The target was the LOB domain of LOB domain-containing protein 39 from Arabidopsis thaliana, a member of a plant-specific family of transcription factors.

Target sequence: MSCNGCRVLRKGCSETCILRPCLQWIESAESQGHATVFVAKFFGRAGLMSFISSVPELQRPALFQSLLFEACGRTVNPVNGAVGMLWTRNWHVCQAAVETVLRGGTL

The starting design was a 76-residue helical minibinder: SYNRAMKPKLAILIQYAKPWLRRYARRDAAGELEGENAEPDARMARFILSFLRTVVRFAGVKDSPDFQMLLRIANQ

Computed backbone of the complex, before any changes:
Amino acid sequence: MSCNGCRVLRKGCSETCILRPCLQWIESAESQGHATVFVAKFFGRAGLMSFISSVPELQRPALFQSLLFEACGRTVNPVNGAVGMLWTRNWHVCQAAVETVLRGGTL
Amino acid sequence: SYNRAMKPKLAILIQYAKPWLRRYARRDAAGELEGENAEPDARMARFILSFLRTVVRFAGVKDSPDFQMLLRIANQ
Repeated sequence: MSCNGCRVLRKGCSETCILRPCLQWIESAESQGHATVFVAKFFGRAGLMSFISSVPELQRPALFQSLLFEACGRTVNPVNGAVGMLWTRNWHVCQAAVETVLRGGTL
Repeated sequence: SYNRAMKPKLAILIQYAKPWLRRYARRDAAGELEGENAEPDARMARFILSFLRTVVRFAGVKDSPDFQMLLRIANQ
């Protein structure tokens, strides 16, 4: 059965799917789809998959999570992104952006 | 719900951004970035460089020869 990420990207999915493990930290199937579409649109689908596949399997879920936070952070703060918000005590803005994407909202 | 720990959320990207960009730079120098994979990788490289510049700006991670070379590639 296709994972929720491959389903929304309309790509093939197998037992060796790279995205399936990356999405497990997200509780709802709908939010898994929302996160996938957003991150893939932000970074580009091919580049996203190339980057994730280039790290050890056990690190891939954490890398996907990092990319989601940076994509959200860079969308709401184009100059300094998630890192800027972390260091200027505005992490709650980055967190709220991620929550909005998980719910299917617009940034 | 997601984990609210701030620093761990970005740690893996910080850890793997430089190695990825270094590999990209080696492939570019070797002429291996032609064809269908060139544009997706160049797009990702631009995003990674923007991220690393921000890390340097706020966290003070500076001045490795490898990092300075990657910044020059980004500025071309």

The site on the target was mostly helical. It ran from a patch around F43, A46 and F51, past the charged E70 and R74, to a hydrophobic surface formed by V83, L86, W87 and W91, and the binder laid its first two helices across it. Every structure and binding outcome described here was predicted by computation rather than measured. Each trial edited the running best, initially the starting design, and was compared with it.

The first trial, R4E/F58L/A59S, was computed to be neutral. Binder position 4 had no steady contact before or after. On helix 2, L58 kept the phenylalanine's contacts with target V83 and W87 but not those with N80 and G84, and S59 lost the alanine's contact with W87. A new backbone hydrogen bond from binder N3 to target W91 may have offset these losses. The edits were not kept.

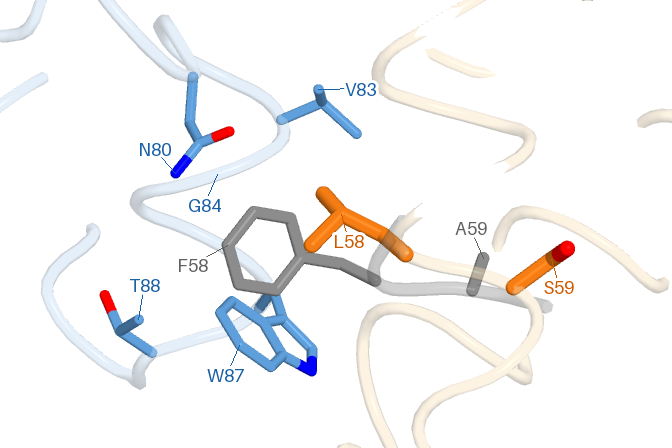
F58L and A59S beside target N80, V83, G84 and W87, with old side chains in gray, new ones in orange and target residues in blue. Here and below, any dashes link polar atoms that lie close in one sampled model; the text follows the consensus of the predictions, so the two can differ.

Y2L/Y16F/F58E was computed to be unfavorable. Binder L2 only grazed target W87, while F16 retained the tyrosine's contacts with target F51, V55, P56 and Q59. E58 touched only target W87, and binder T54 lost its hydrogen bond to target R74. A carboxylate on a largely nonpolar surface was a plausible cause, although the trial did not isolate it.

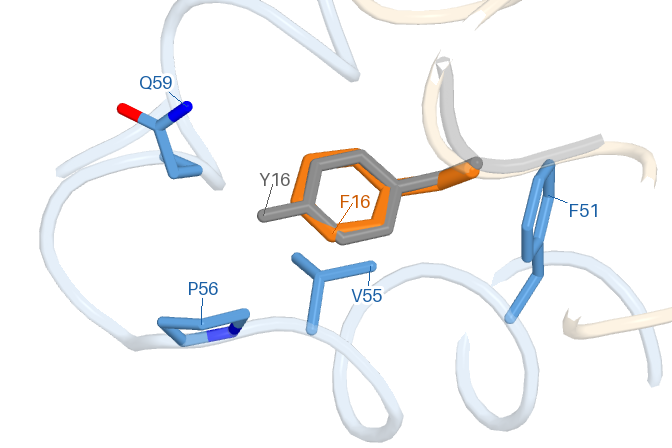
Y16F with target F51, V55, P56 and Q59.

Made alone, F58L was computed to be unfavorable. Leucine still reached target N80, V83 and W87 but no longer G84. On helix 1, binder K9 lost target W91 and binder L10 lost target A82 and V83. Gains elsewhere, including a hydrogen bond from binder W20 to target S50, apparently did not compensate.

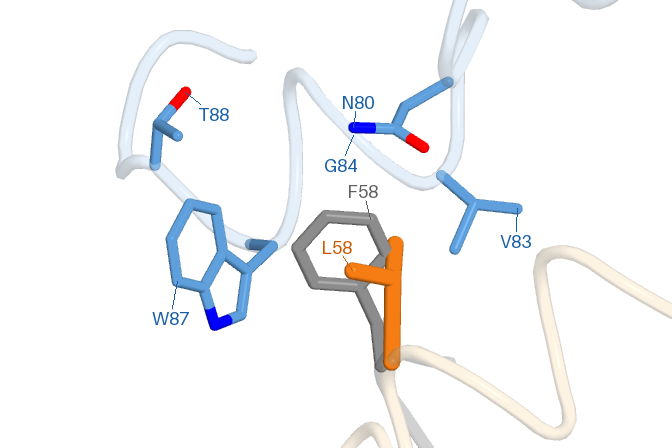
F58L with target N80, V83, G84 and W87.

The next edit, P40D, was computed to make no appreciable difference. Near the start of helix 2, proline had rested against target A46. Aspartate kept that contact, added target G44 and formed a hydrogen bond to the A46 backbone, but these additions did not displace the running best.

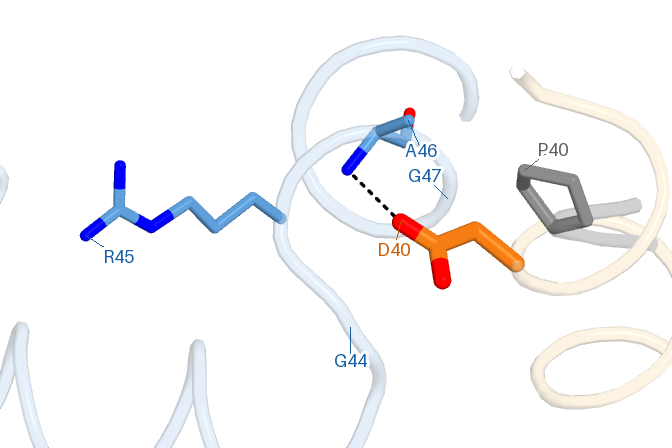
P40D with target G44, R45, A46 and G47.

M6L was likewise computed to be neutral. The helix 1 methionine had lain against target L86 and W91, whereas leucine scarcely reached L86. Binder R4 now engaged target L86 and W87, perhaps balancing both this loss and that of the hydrogen bond between binder T54 and target R74.

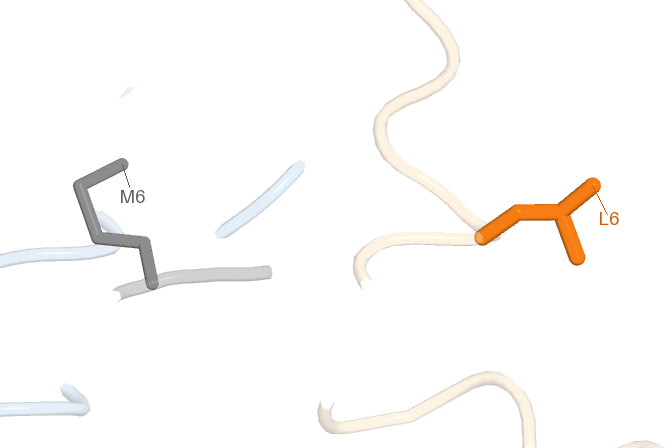
M6L, with the old binder laid onto the new pose and no target residue close enough to be drawn.

S1W/R43Y/M44I was computed to be strongly unfavorable. The binder could no longer be placed reliably, so no new contacts could be assigned. Binder S1 had made no steady contact, but R43 had hydrogen-bonded to the backbone of target K41 and F42, and M44 had fitted against target F43, G47 and F51. Replacing these two long, flexible helix 2 side chains with a ring and a β-branched residue probably disturbed that fit, though the effects were not separated.

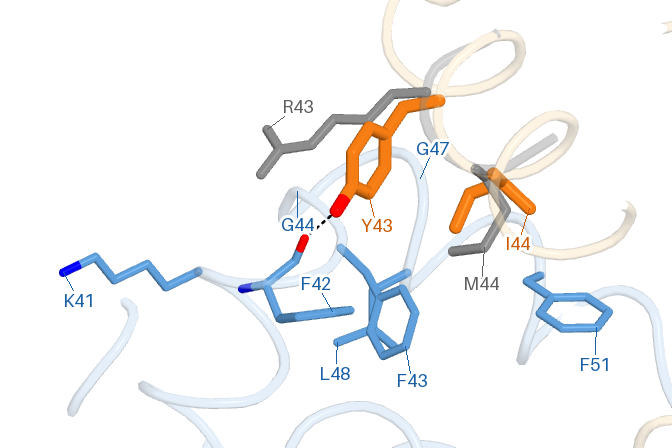
R43Y and M44I with target K41, F42, F43, G47 and F51.

For L10D/R57Y/A59M, the computed result was also strongly unfavorable. Binder L10 had sat against target A82, V83 and W91. In the shifted pose, aspartate only brushed target A62 and S66, and neither Y57 nor M59 of the binder held a steady contact. The cost of burying a charge among nonpolar residues may have displaced helix 1, but the other edits could have contributed.

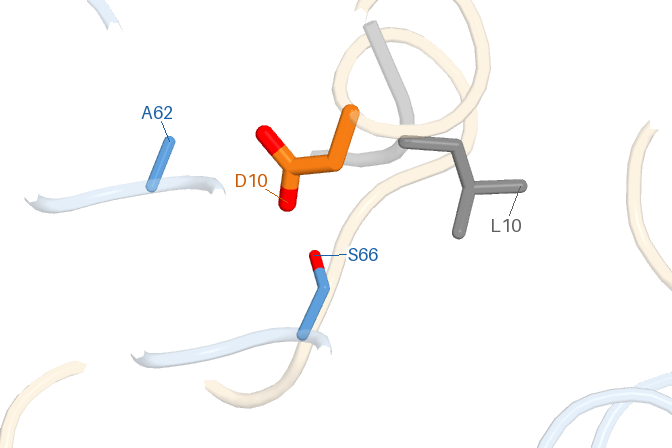
L10D near target A62 and S66, with the old binder laid onto the new pose.

At the same position, L10Y was computed to be neutral. Tyrosine kept target V83, reached L86 and hydrogen-bonded to E70, while neighboring binder K9 lost contacts with target S66, F69 and W91. A large uncharged side chain thus seemed tolerable, with some rearrangement. The starting design remained the running best.

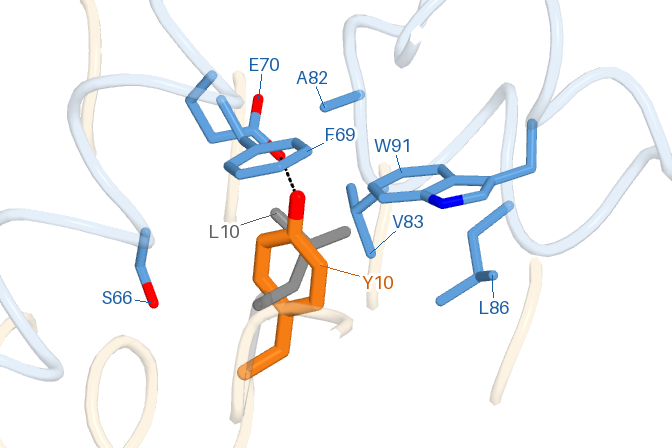
L10Y with target E70, A82, V83, L86 and W91.

P40D/D41F/V61R was computed to be favorable and became the running best. Binder D40 hydrogen-bonded to the backbone of target R45 and A46, as suits a carboxylate facing the exposed amides at the start of a helix. Binder D41 had hardly touched target S50, but phenylalanine covered A46, G47 and S50, small residues that leave room for a ring. Position 61 made no steady contact in either form. Because P40D alone had been neutral, the gain plausibly came from F41 or its pairing with D40.

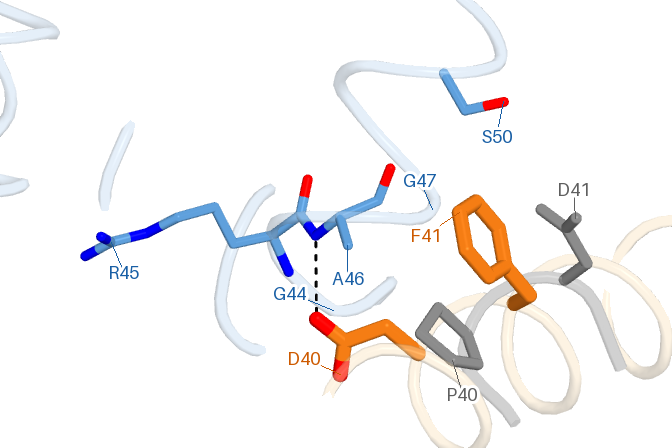
P40D and D41F with target G44, R45, A46, G47 and S50.

On this new background, Y16A was computed to be neutral and was not retained. The helix 1 tyrosine had contacted target V55, P56 and Q59, whereas alanine touched F51. Other contacts along the helix were exchanged, with binder M6 gaining target W91, which may explain why removing so large a side chain cost little.

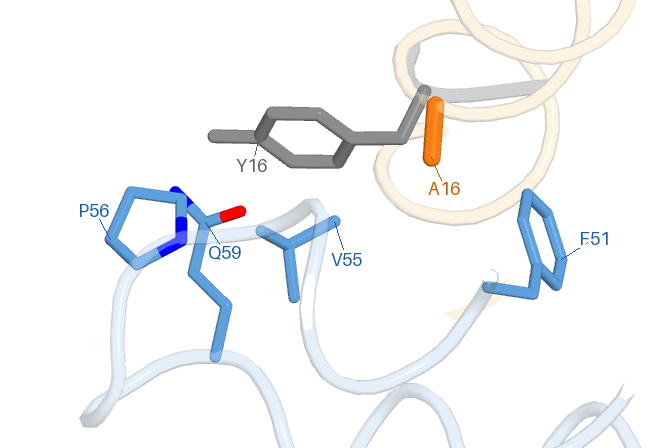
Y16A with target F51, V55, P56 and Q59.

N3E/F58L/K62S, also computed to be neutral, left the running best in place. Binder N3 had only skimmed target W25, while E3 lay against target L86 and W91. Binder L58 gave up target N80 and G84 but formed a backbone hydrogen bond to W87, and binder S62 added another hydrogen bond to that tryptophan. The gains and losses may have cancelled.

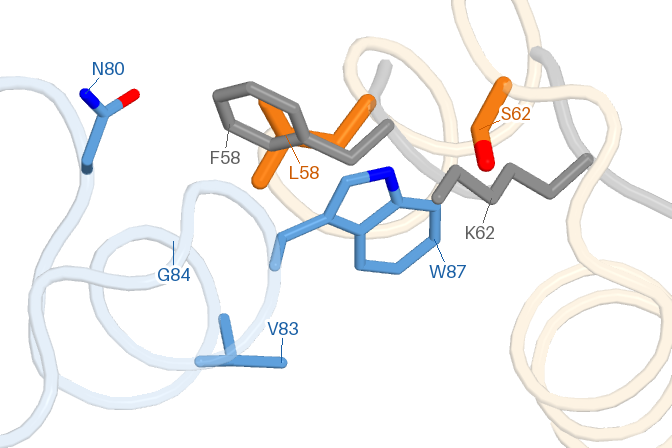
F58L and K62S with target N80, V83, G84 and W87.

N3E/K7F/I48L was computed to be slightly favorable, and all three edits were carried forward. Binder E3 again met target L86 and W91, now with a salt bridge to R89. Binder F7 settled against target L86, where lysine had made only glancing contact with Q65, and L48 touched target F51 as isoleucine had. The contacts suggested a better seat for helix 1, without identifying a single responsible edit.

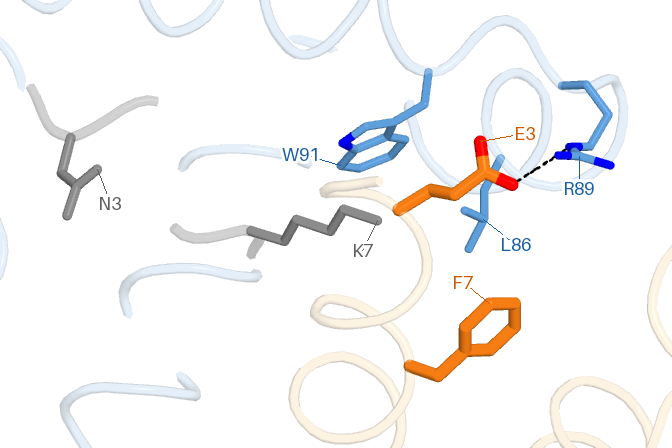
N3E and K7F near target L86, R89 and W91, with the old binder laid onto the new pose.

Y2A was computed to be slightly favorable and joined the running best. Near the binder's N terminus, tyrosine had contacted target Q95, while alanine lay just within reach of W91. The contacts did not explain the improvement.

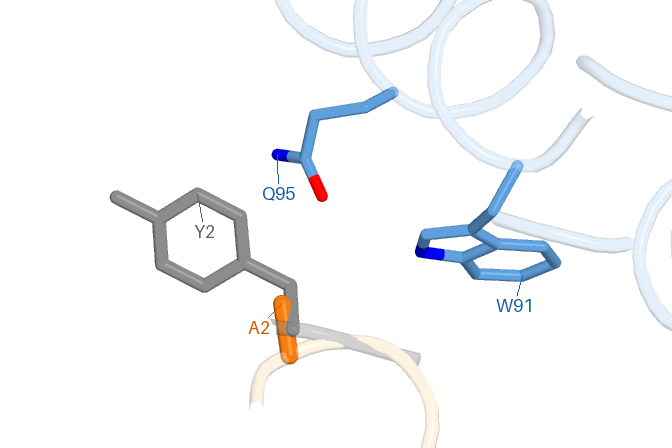
Y2A with target W91 and Q95.

The combination F7L/R57S/F58Y was computed to be unfavorable. Binder L7 largely withdrew from target L86, and S57 lost the arginine's hydrogen bond to target N80. Binder Y58 bonded to N80 instead, but lost target V83 and the backbone hydrogen bond to W87. The links from binder E3 to target R89 and from binder T54 to target R74 also disappeared, so the penalty may have been spread over both helices.

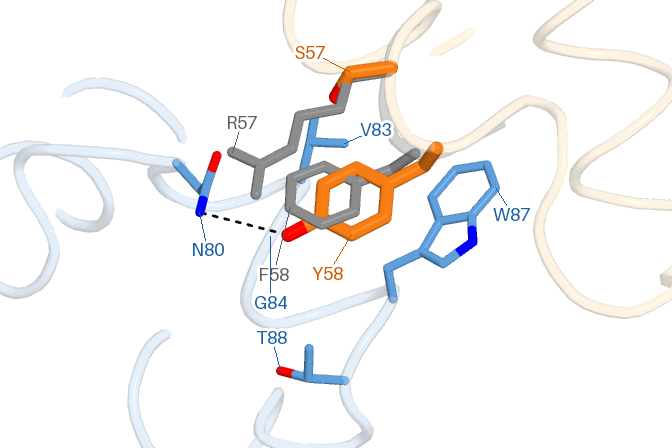
R57S and F58Y with target N80, V83, G84 and W87.

F58L, tried alone on the current running best, was computed to be favorable and was kept. Leucine retained target N80, V83 and W87, including the backbone hydrogen bond, and gave up G84. Binder K62 gained a hydrogen bond to the backbone of target W87, while binder R61 lost contact with that residue. The same edit had been unfavorable in the starting design and part of two neutral combinations, so its value appeared to depend on the surrounding sequence. Here the smaller side chain may have let the loop after helix 2 settle against the target.

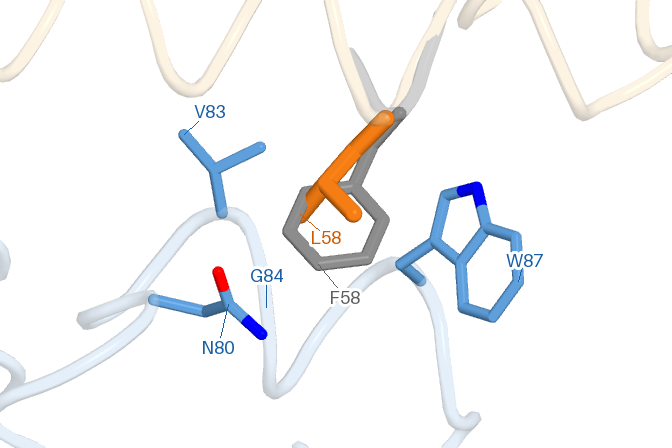
F58L with target N80, V83, G84 and W87.

L10K was computed to be strongly unfavorable. Leucine had made only light contact with target S66, E70, V83 and L86, while lysine lay against L86 and W87. Binder F7 picked up target S66, F69 and E70, and binder M6, K9 and I12 each lost a contact. As with the earlier aspartate, a charge at this position seemed to unsettle helix 1.

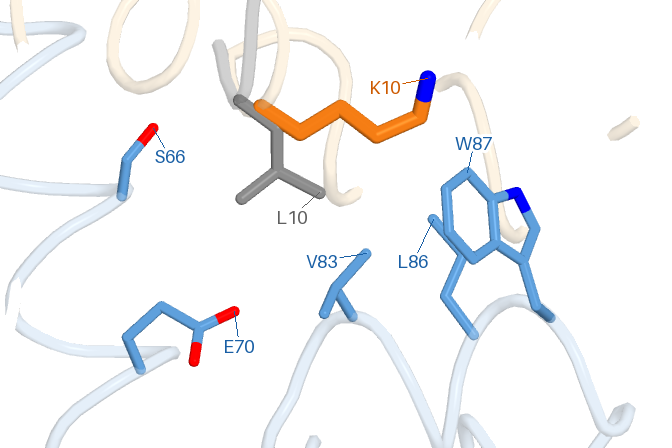
L10K with target S66, E70, V83, L86 and W87.

T54Y was computed to be neutral and was not adopted. On helix 2, tyrosine exchanged the threonine's hydrogen bond to target R74 for one to N80, kept V83 and added G84. Binder R57 lost its own hydrogen bond to target N80, suggesting an even trade.

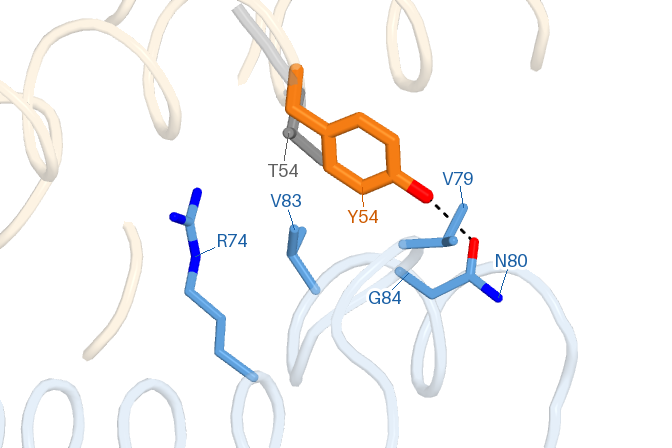
T54Y with target R74, V79, N80, V83 and G84.

The best design overall carried Y2A/N3E/K7F/P40D/D41F/I48L/F58L/V61R and was computed to be far more favorable than the start, with a confidently predicted interface.

Final sequence: SAERAMFPKLAILIQYAKPWLRRYARRDAAGELEGENAEDFARMARFLLSFLRTVVRLAGRKDSPDFQMLLRIANQ

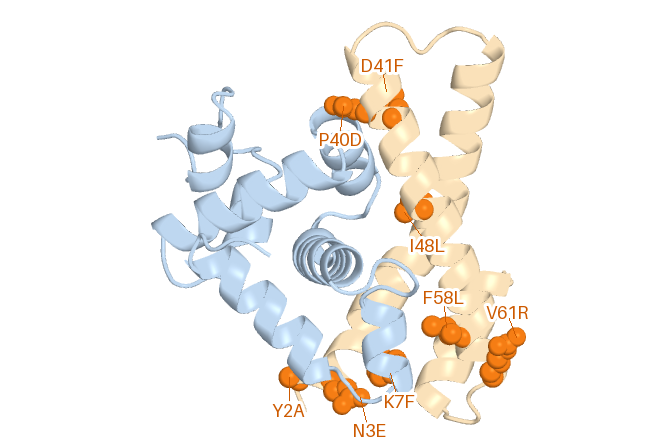
The whole final complex, with the target in pale blue, the binder in pale orange and side chains that differ from the start as orange spheres.

Taken together, the predictions favored a binder that covered both ends of the site with nonpolar side chains and edged them with hydrogen bonds. At one end, binder L13, Y16, W20, M44 and L48 surrounded target F51, although the ring at position 16 was dispensable when tested. Beside them, the favored arrangement paired an aromatic residue at binder position 41, over target A46 and G47, with aspartate at 40 and arginine at 43 bonding to the target backbone. In the middle, binder F47 and F51 lay against target E70, and binder S50 and T54 offered hydroxyls to target R74, with tyrosine tolerated at 54. At the other end, around target L86, W87 and W91, the predictions favored a binder combining alanine at 2, glutamate at 3, nonpolar residues at 6 and 7, and a hydrophobic residue at 58, where leucine surpassed phenylalanine only once the other edits were present. They argued most clearly against a charge at binder position 10 and, on the less direct evidence of combined edits, against replacing R43 and M44 together, placing glutamate at 58, or shortening F7 and R57 alongside a tyrosine at 58.